Engineer: The target is a VOC family protein from Actinomycetes: MIPFDTPDPRRLARWWADRLGAEVVLDADGFFCILAVPGWSTNLGFQLVESPTAGKNRVHLDLGWDEGQEREQGVAAWVDAGAEHLGQRGEADFHWDTFADPDGNQFCISSAH

The starting nanobody, numbered sequentially like the target, is: QVQLQESGGGLVQAGGSLRLSCAASGSLFSYDLLGWYRQAPGKEREQVAGINRDGSTAYADSVKGRFTISRDNDTVYLQMNSLKPEDTAVYYCAAIEFLTGGRPKLYYYWGQGTQVTVSS

This is the structural model for those sequences.
């Protein structure tokens, strides 16, 4: 399991569940939530920490766009859901978009192979 | 499985302090989450403090700045300062494990509880 520190485990877990098509499978009175993502071999955790460490996260998720997802529509959908779009990165042969989740955790989405 | 026994409850005047202890029959470091819960008459049991495996702590809003959870190998503590009549309840310690073989599941190990009464 990969835990996130968050001041609101239920809010962040539900947000990621919506974005990843996943389920919150455990909820320890809002102090800890566990998210099961279809096709993943590990779960995401969300542990209650009132003042998480500030700054850029030292580990981040690298996700793929869904098969056939048009990039600009995908970016708009994530922003409408509450992500902050931080920009497109990369070179001509390989690009990704960097986002922050509602807690400011940075993650990337790139084209699927 | 672990057995838990709370102690340190009692009657205290408002503004006073108590320290609750919870003795375990084994090591507490094998559990994913340790917690203190309370239940007042006619109310649902609520978590008031938790400590994660990595030692990070969290508190209910009603007790922040007044209560402190801590642990050692076989004991978990709740230091309660600036007590209010609203803190009157039976206090339970809990050890919690996440069972992740097959379908994920929470398993709670409860103490028997200790009464805390705060007089005005």
């Amino acid at each position: 399991m990969i835990p996130f520190d968050t001041p609101d485990p239920r809010r962040l877990a539900r947000w990621w569940a919506d974005r990843l098509g996943a389920e919150v499978v455990l909820d320890a009175d809002g102090f800890f939530c566990i998210l099961a993502v279809p096709g993943w071999s590990t779960n995401l955790g969300f542990q209650l920490v009132e003042s998480p460490t500030a700054g850029k996260n030292r580990v981040h998720l690298d996700l793929g766009w869904d098969e056939g997802q048009e990039r600009e529509q995908g970016v708009a959908a994530w922003v409408d859901a509450g992500a902050e779009h931080l920009g497109q990165r990369g070179e001509a042969d390989f690009h990704w978009d960097t986002f922050a989740d509602p807690d400011g955790n940075q993650f990337c989405i790139s084209s699927a192979h | 499985q672990v057995q838990l026994q709370e102690s340190g409850g009692g009657l205290v005047q408002a503004g006073g302090s108590l320290r609750l202890s919870c003795a375990a029959s084994g090591s507490l470091f094998s559990y994913d989450l340790l917690g203190w819960y309370r239940q007042a008459p006619g109310k649902e049991r609520e978590q008031v403090a938790g400590i994660n495996r990595d030692g990070s702590t969290a508190y209910a809003d009603s007790v922040k700045g007044r209560f402190t959870i801590s642990r050692d190998n076989d004991t978990v503590y709740l230091q309660m300062n600036s007590l209010k009549p609203e803190d009157t309840a039976v206090y339970y310690c809990a050890a919690i494990e996440f069972l992740t073989g097959g379908r994920p599941k929470l398993y709670y190990y409860w103490g028997q509880g200790t009464q805390v009464t705060v007089s005005s």

Analyst: Every structure and effect on binding here is a computed prediction, not a measurement.

Engineer: What do G50D, Y59K and L106F do to the nanobody?

Analyst: Predicted binding is weaker. In the parent, binder L106 in CDR3 rests on target L26 and A28, while G50 and Y59 in CDR2 graze target F31. New charges beside that ring may be unwelcome, but the design has no reliable pose to confirm this.

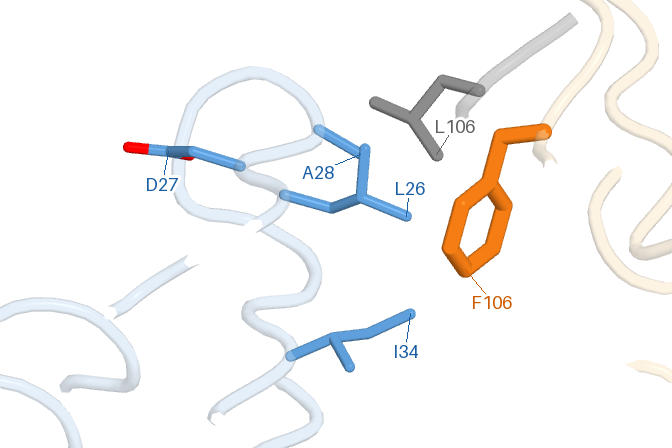
L106F overlaid on the parent's pose near target L26, A28 and I34, with the old side chain gray, the new orange and target residues blue. Dashes in these pictures mark polar contacts in a single prediction; a bond that most other predictions lack is treated as absent in the text.

Engineer: What about A58M, F98Y, P104H and L106D?

Analyst: They are expected to reduce affinity. Binder A58 meets target F31 and L48, and the other three cover a hydrophobic patch including target V25, L26, F32 and I34. The new placement is uncertain, though burying more polar groups there is plausibly costly.

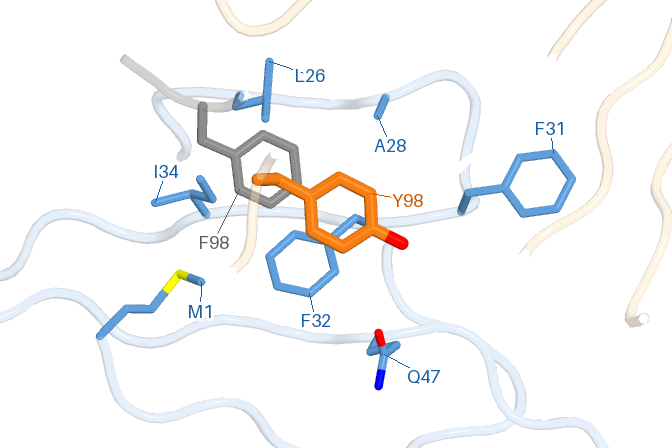
F98Y among target M1, L26, F32 and I34.

Engineer: And F98W, L106I and Y108R?

Analyst: Predicted binding is stronger, so this becomes the parent. The larger W98 keeps target F32 and trades M1 and I34 for L26 and A28, which binder I106 also touches. R108 turns a hydrogen bond with target D29 into a salt bridge. Both the broader ring and the charge pairing could help, but CDR2 contacts shift too.

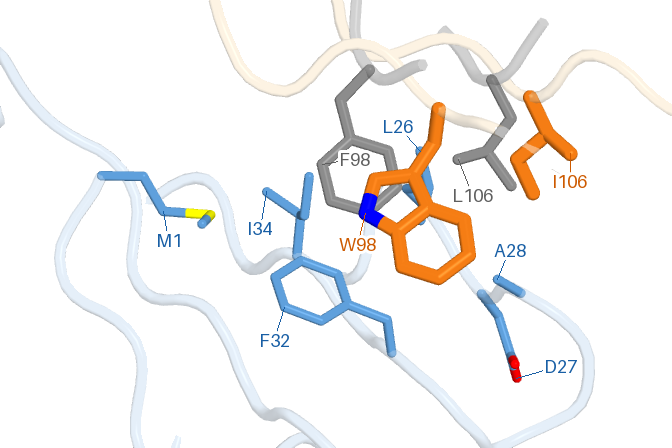
F98W and L106I beside target L26, A28, F32 and I34.

Engineer: How do N52T and I106G fare?

Analyst: They are predicted to be very harmful. Binder N52 hydrogen-bonds to the backbone of target L48, and I106 covers target L26 and A28. No dependable pose emerges, but glycine has no side chain to supply that cover.

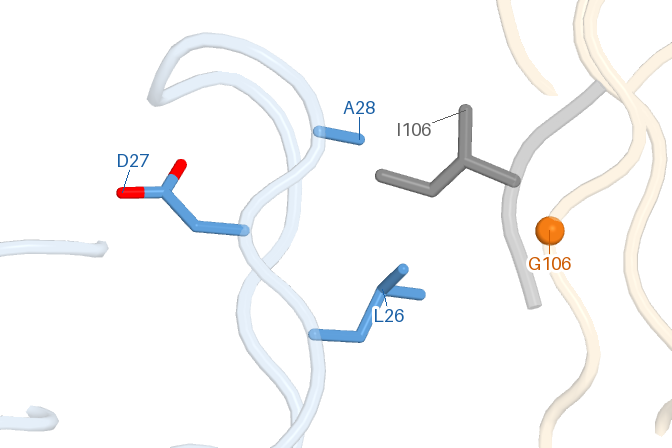
I106G beside target L26, D27 and A28.

Engineer: What happens with L33T, P104K and I106N?

Analyst: Predicted binding is far weaker. Binder L33 in CDR1 lies against target F31, P104 against target V25, L26 and I34, and I106 against target L26 and A28. Making all three polar probably undermines hydrophobic packing, although the new contacts are unresolved.

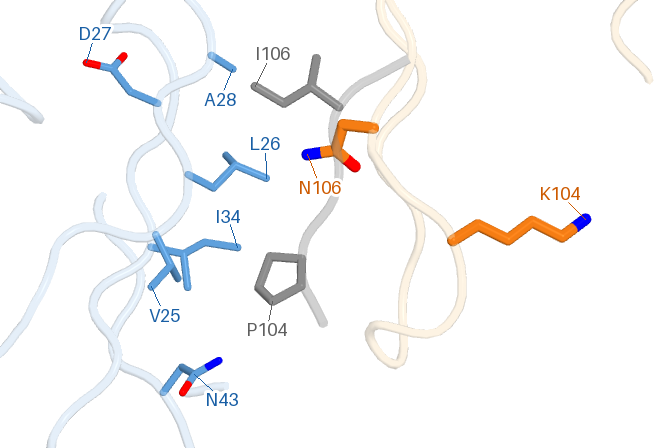
P104K and I106N overlaid on the parent's pose near target V25, L26, A28 and I34.

Engineer: And S56Y with I106G?

Analyst: Expected affinity drops sharply, with no trustworthy pose. Binder S56 only brushes target F31 and L48 through E50, where tyrosine might crowd. Both designs containing I106G fare badly, which suggests that side chain matters without isolating it.

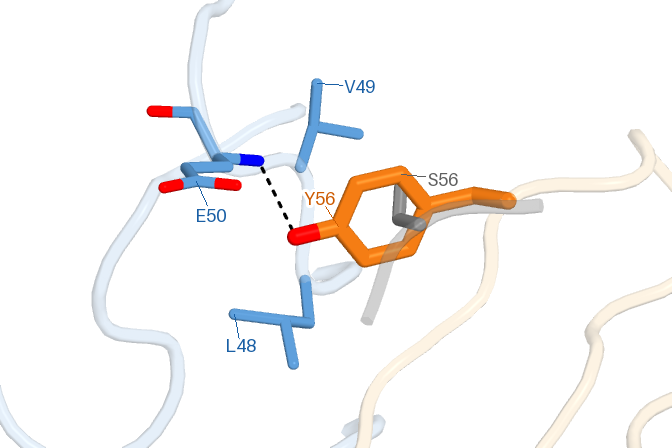
S56Y near target L48, V49 and E50.

Engineer: What about F29S, N52F, G102L and I106L?

Analyst: These are expected to enhance affinity and are carried forward. F52 exchanges a backbone hydrogen bond for packing against target F31, F32 and Q47, a sensible setting for an aromatic ring. The restored L106 keeps target L26 and A28, while binder S29 and L102 make no lasting contact. F52 is the likeliest contributor, by inference only.

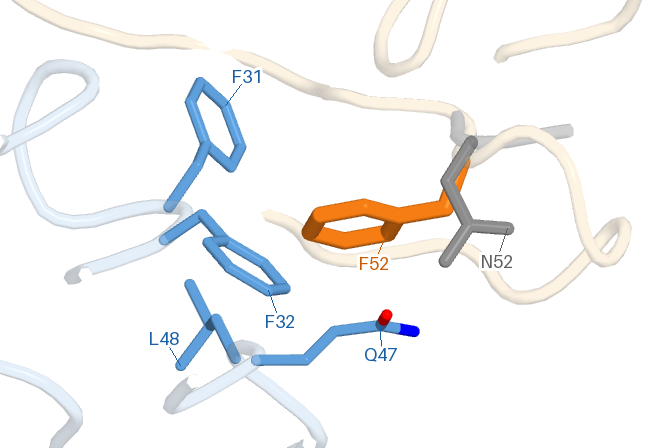
N52F near target F31, F32, Q47 and L48, with the old binder overlaid on the new pose.

Engineer: How about G50D, G101Y and P104L?

Analyst: Predicted binding is much weaker. Binder G50 sits close to target F31, the G101 backbone bonds to target N43, and P104 touches target V25. With the pose unsettled, a charge against the ring and the loss of proline's rigidity are both possible causes.

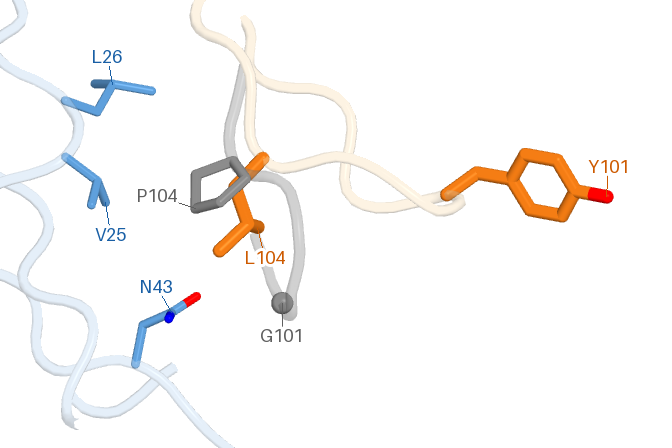
G101Y and P104L overlaid on the parent's pose near target V25, L26 and N43.

Engineer: What do L33R, Y59L and R108Q do?

Analyst: They are predicted to be strongly harmful. The complex is poorly defined, but L33R puts a charge where leucine meets target F31, and R108Q removes the charge paired with target D29. Binder Y59 only skims target E50, so its role is less clear.

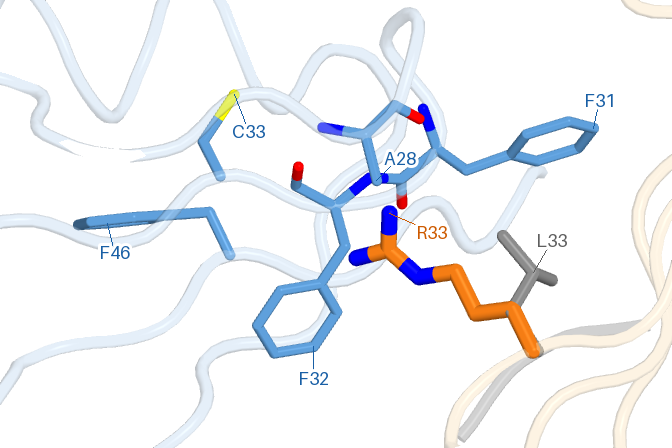
L33R overlaid on the parent's pose near target A28, F31 and F32.

Engineer: And L33I, F52H, S56I and R108F?

Analyst: Modelled affinity falls a long way, and no clear pose remains. Isoleucine cannot make the side-chain hydrogen bond from binder S56 to target Q47, nor phenylalanine the salt bridge to target D29. The other two mutations may disturb packing around target F31.

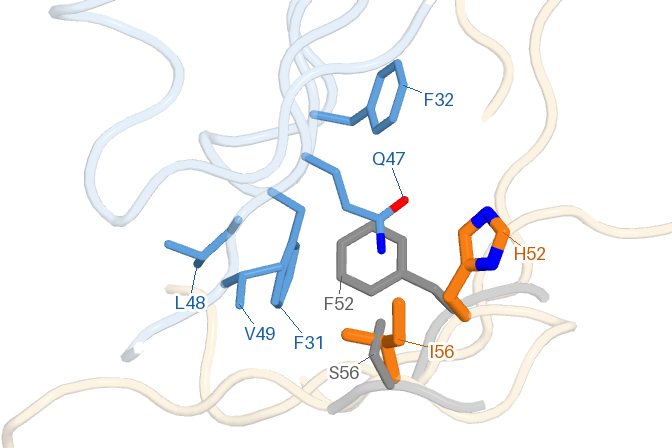
F52H and S56I overlaid on the parent's pose near target F31, F32 and Q47.

Engineer: What comes of W98V, P104L, L106Y and R108K?

Analyst: A large loss of affinity is expected. Binder W98 spans target L26, A28, F32 and I34, which valine is probably too small to do. Lysine keeps the charge that suits target D29, but the other two mutations reshape the surface facing target V25 and L26. The resulting contacts cannot be assigned.

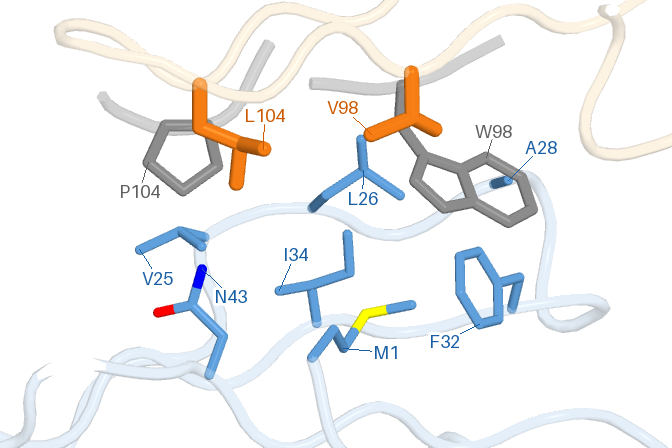
W98V and P104L near target V25, L26, F32 and I34.

Engineer: How do I96L and R103D fare?

Analyst: They are predicted to be helpful and join the parent. Binder L96 grazes target A28 as well as D29, and binder position 103 has no stable contact before or after. The contacts do not explain this gain.

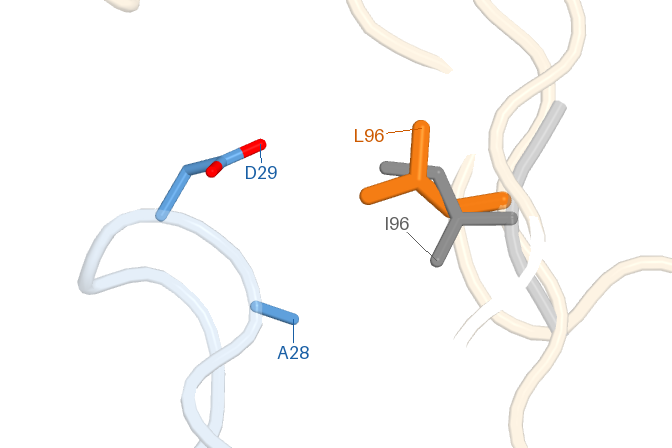
I96L near target A28 and D29.

Engineer: What about L33D and W98I?

Analyst: Predicted binding is far weaker. Binder D33 loses target F31, and I98 retains only target F32 from tryptophan's broad footprint. Binder Y37 also lets go of target D29 and F31. Losing hydrophobic cover at two sites seems to loosen the neighbouring framework contacts.

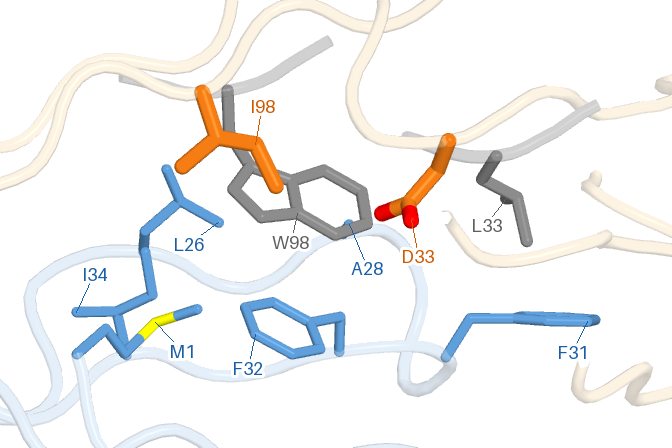
W98I and L33D near target L26, F31, F32 and I34.

Engineer: And S56G, L99D and G101Y?

Analyst: Expected affinity rises, making this the parent. G56 gives up a hydrogen bond to target Q47, D99 only skims target I34, and Y101 keeps the backbone bond to target N43. Elsewhere, binder L102 now packs against target S41 and T42, and A58 against target E50, though W98 loses target I34. The benefit may come from the loops resettling.

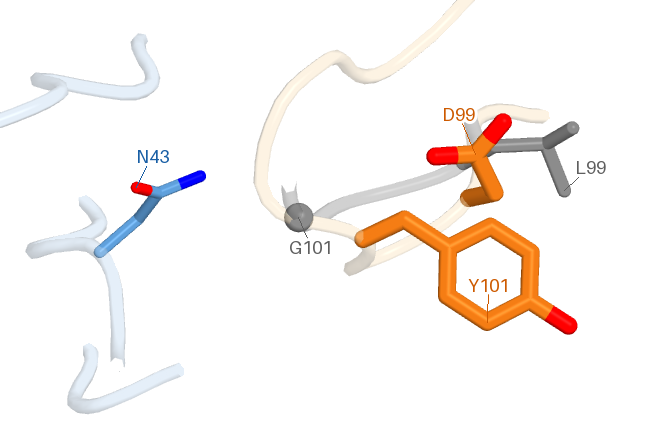
G101Y and L99D with target N43.

Engineer: What happens with F52Y, D54Y and W98F?

Analyst: They are expected to reduce affinity greatly. Y52 gains hydrogen bonds to the backbone of target F31 and L48 but stops packing on them. Y54 keeps its bond to target Q47 and adds packing there. F98 holds target F32 but loses L26 and A28, and binder L102 loses its backbone bond to target N43. The added bonds apparently cannot offset these losses.

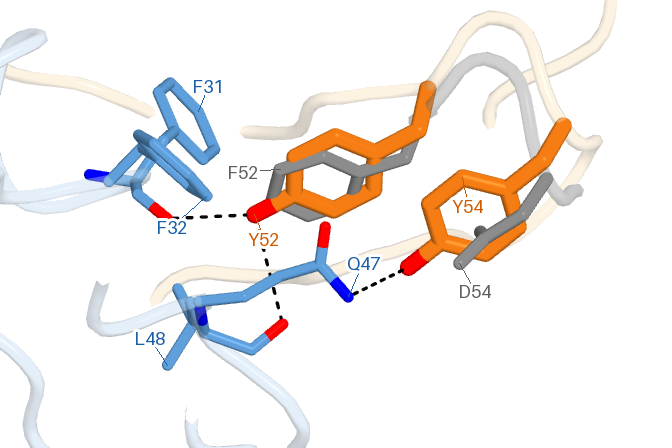
F52Y and D54Y beside target F31, F32, Q47 and L48.

Engineer: How about L33T, A58Q, L96F and P104M?

Analyst: The set is predicted to be very harmful, leaving no credible pose. Threonine offers target F31 less hydrophobic surface than leucine. The other side chains grow and may not fit: A58Q by target L48 and E50, L96F by target D29, and P104M by target V25, L26 and I34.

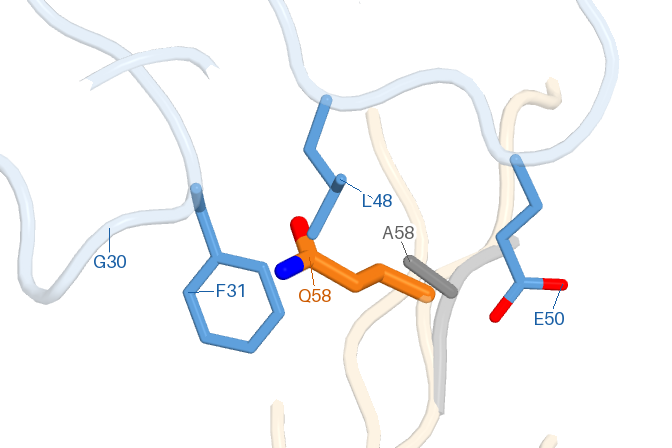
A58Q overlaid on the parent's pose near target F31, L48 and E50.

Engineer: And L33P, A58M and P104L?

Analyst: Predicted binding is much weaker. The parent's residues touch target F31, L48 and V25 respectively, and all the replacements are nonpolar, so hydrophobicity alone seems insufficient. Adding one proline and removing another could distort the backbone, though the arrangement is too uncertain to tell.

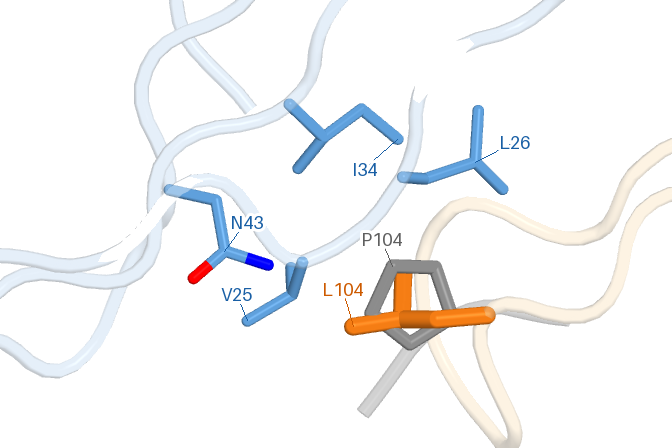
P104L near target V25, L26 and I34.

Engineer: What do G50I and L102Y do?

Analyst: Modelled affinity drops steeply. Binder I50 gains packing on target F31, but Y37 stops packing against target D29. Y102 loses leucine's contacts with target S41 and T42 and the backbone bond to target N43. Either larger side chain may be a poor fit.

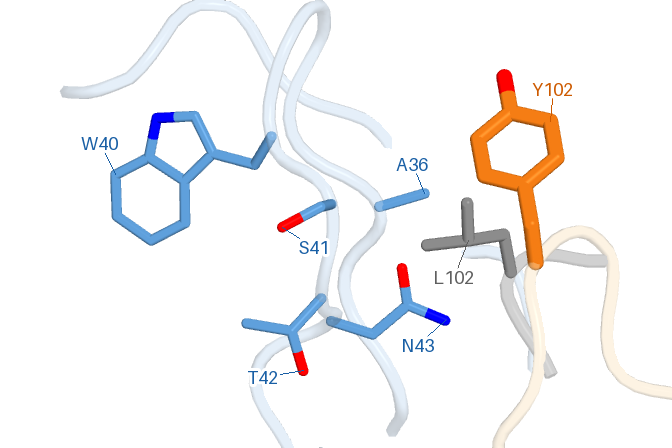
L102Y near target A36, S41, T42 and N43.

Engineer: Which design is best overall?

Analyst: The one carrying F29S, N52F, S56G, I96L, F98W, L99D, G101Y, G102L, R103D and Y108R, with far stronger predicted binding than the start: QVQLQESGGGLVQAGGSLRLSCAASGSLSSYDLLGWYRQAPGKEREQVAGIFRDGGTAYADSVKGRFTISRDNDTVYLQMNSLKPEDTAVYYCAALEWDTYLDPKLYRYWGQGTQVTVSS

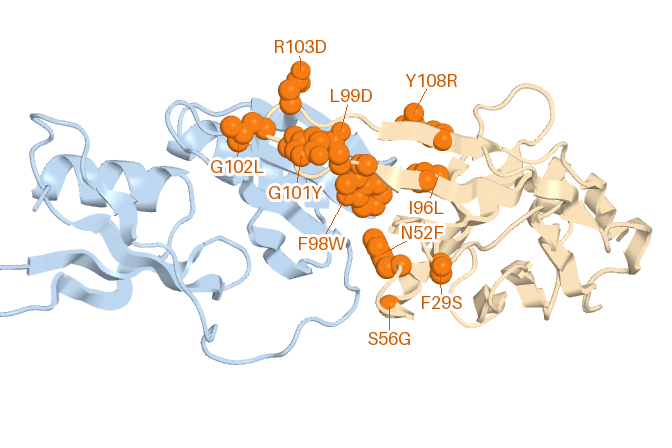
The final complex, with the target pale blue, the binder pale orange and side chains that differ from the start as orange spheres.

Engineer: What does this target want from a binder?

Analyst: The predictions favor well-fitted hydrophobic cover. Binder W98, P104 and an aliphatic residue at 106 cover target V25, L26, A28, F32 and I34, while binder L33 and F52 flank target F31 and a small A58 meets target L48. Around these, they favor binder R108 and Y37 at target D29, binder K64 paired with target E50, and binder L102 against target S41 and T42, with CDR3 backbone bonds to target N43.

They disfavor polar or charged replacements at binder 33, 104 and 106, smaller side chains at 98 or 106, added bulk at 50 or 58, and losing the proline at 104 or the charge at 108. Because the mutations come in groups, each single-position preference remains an inference.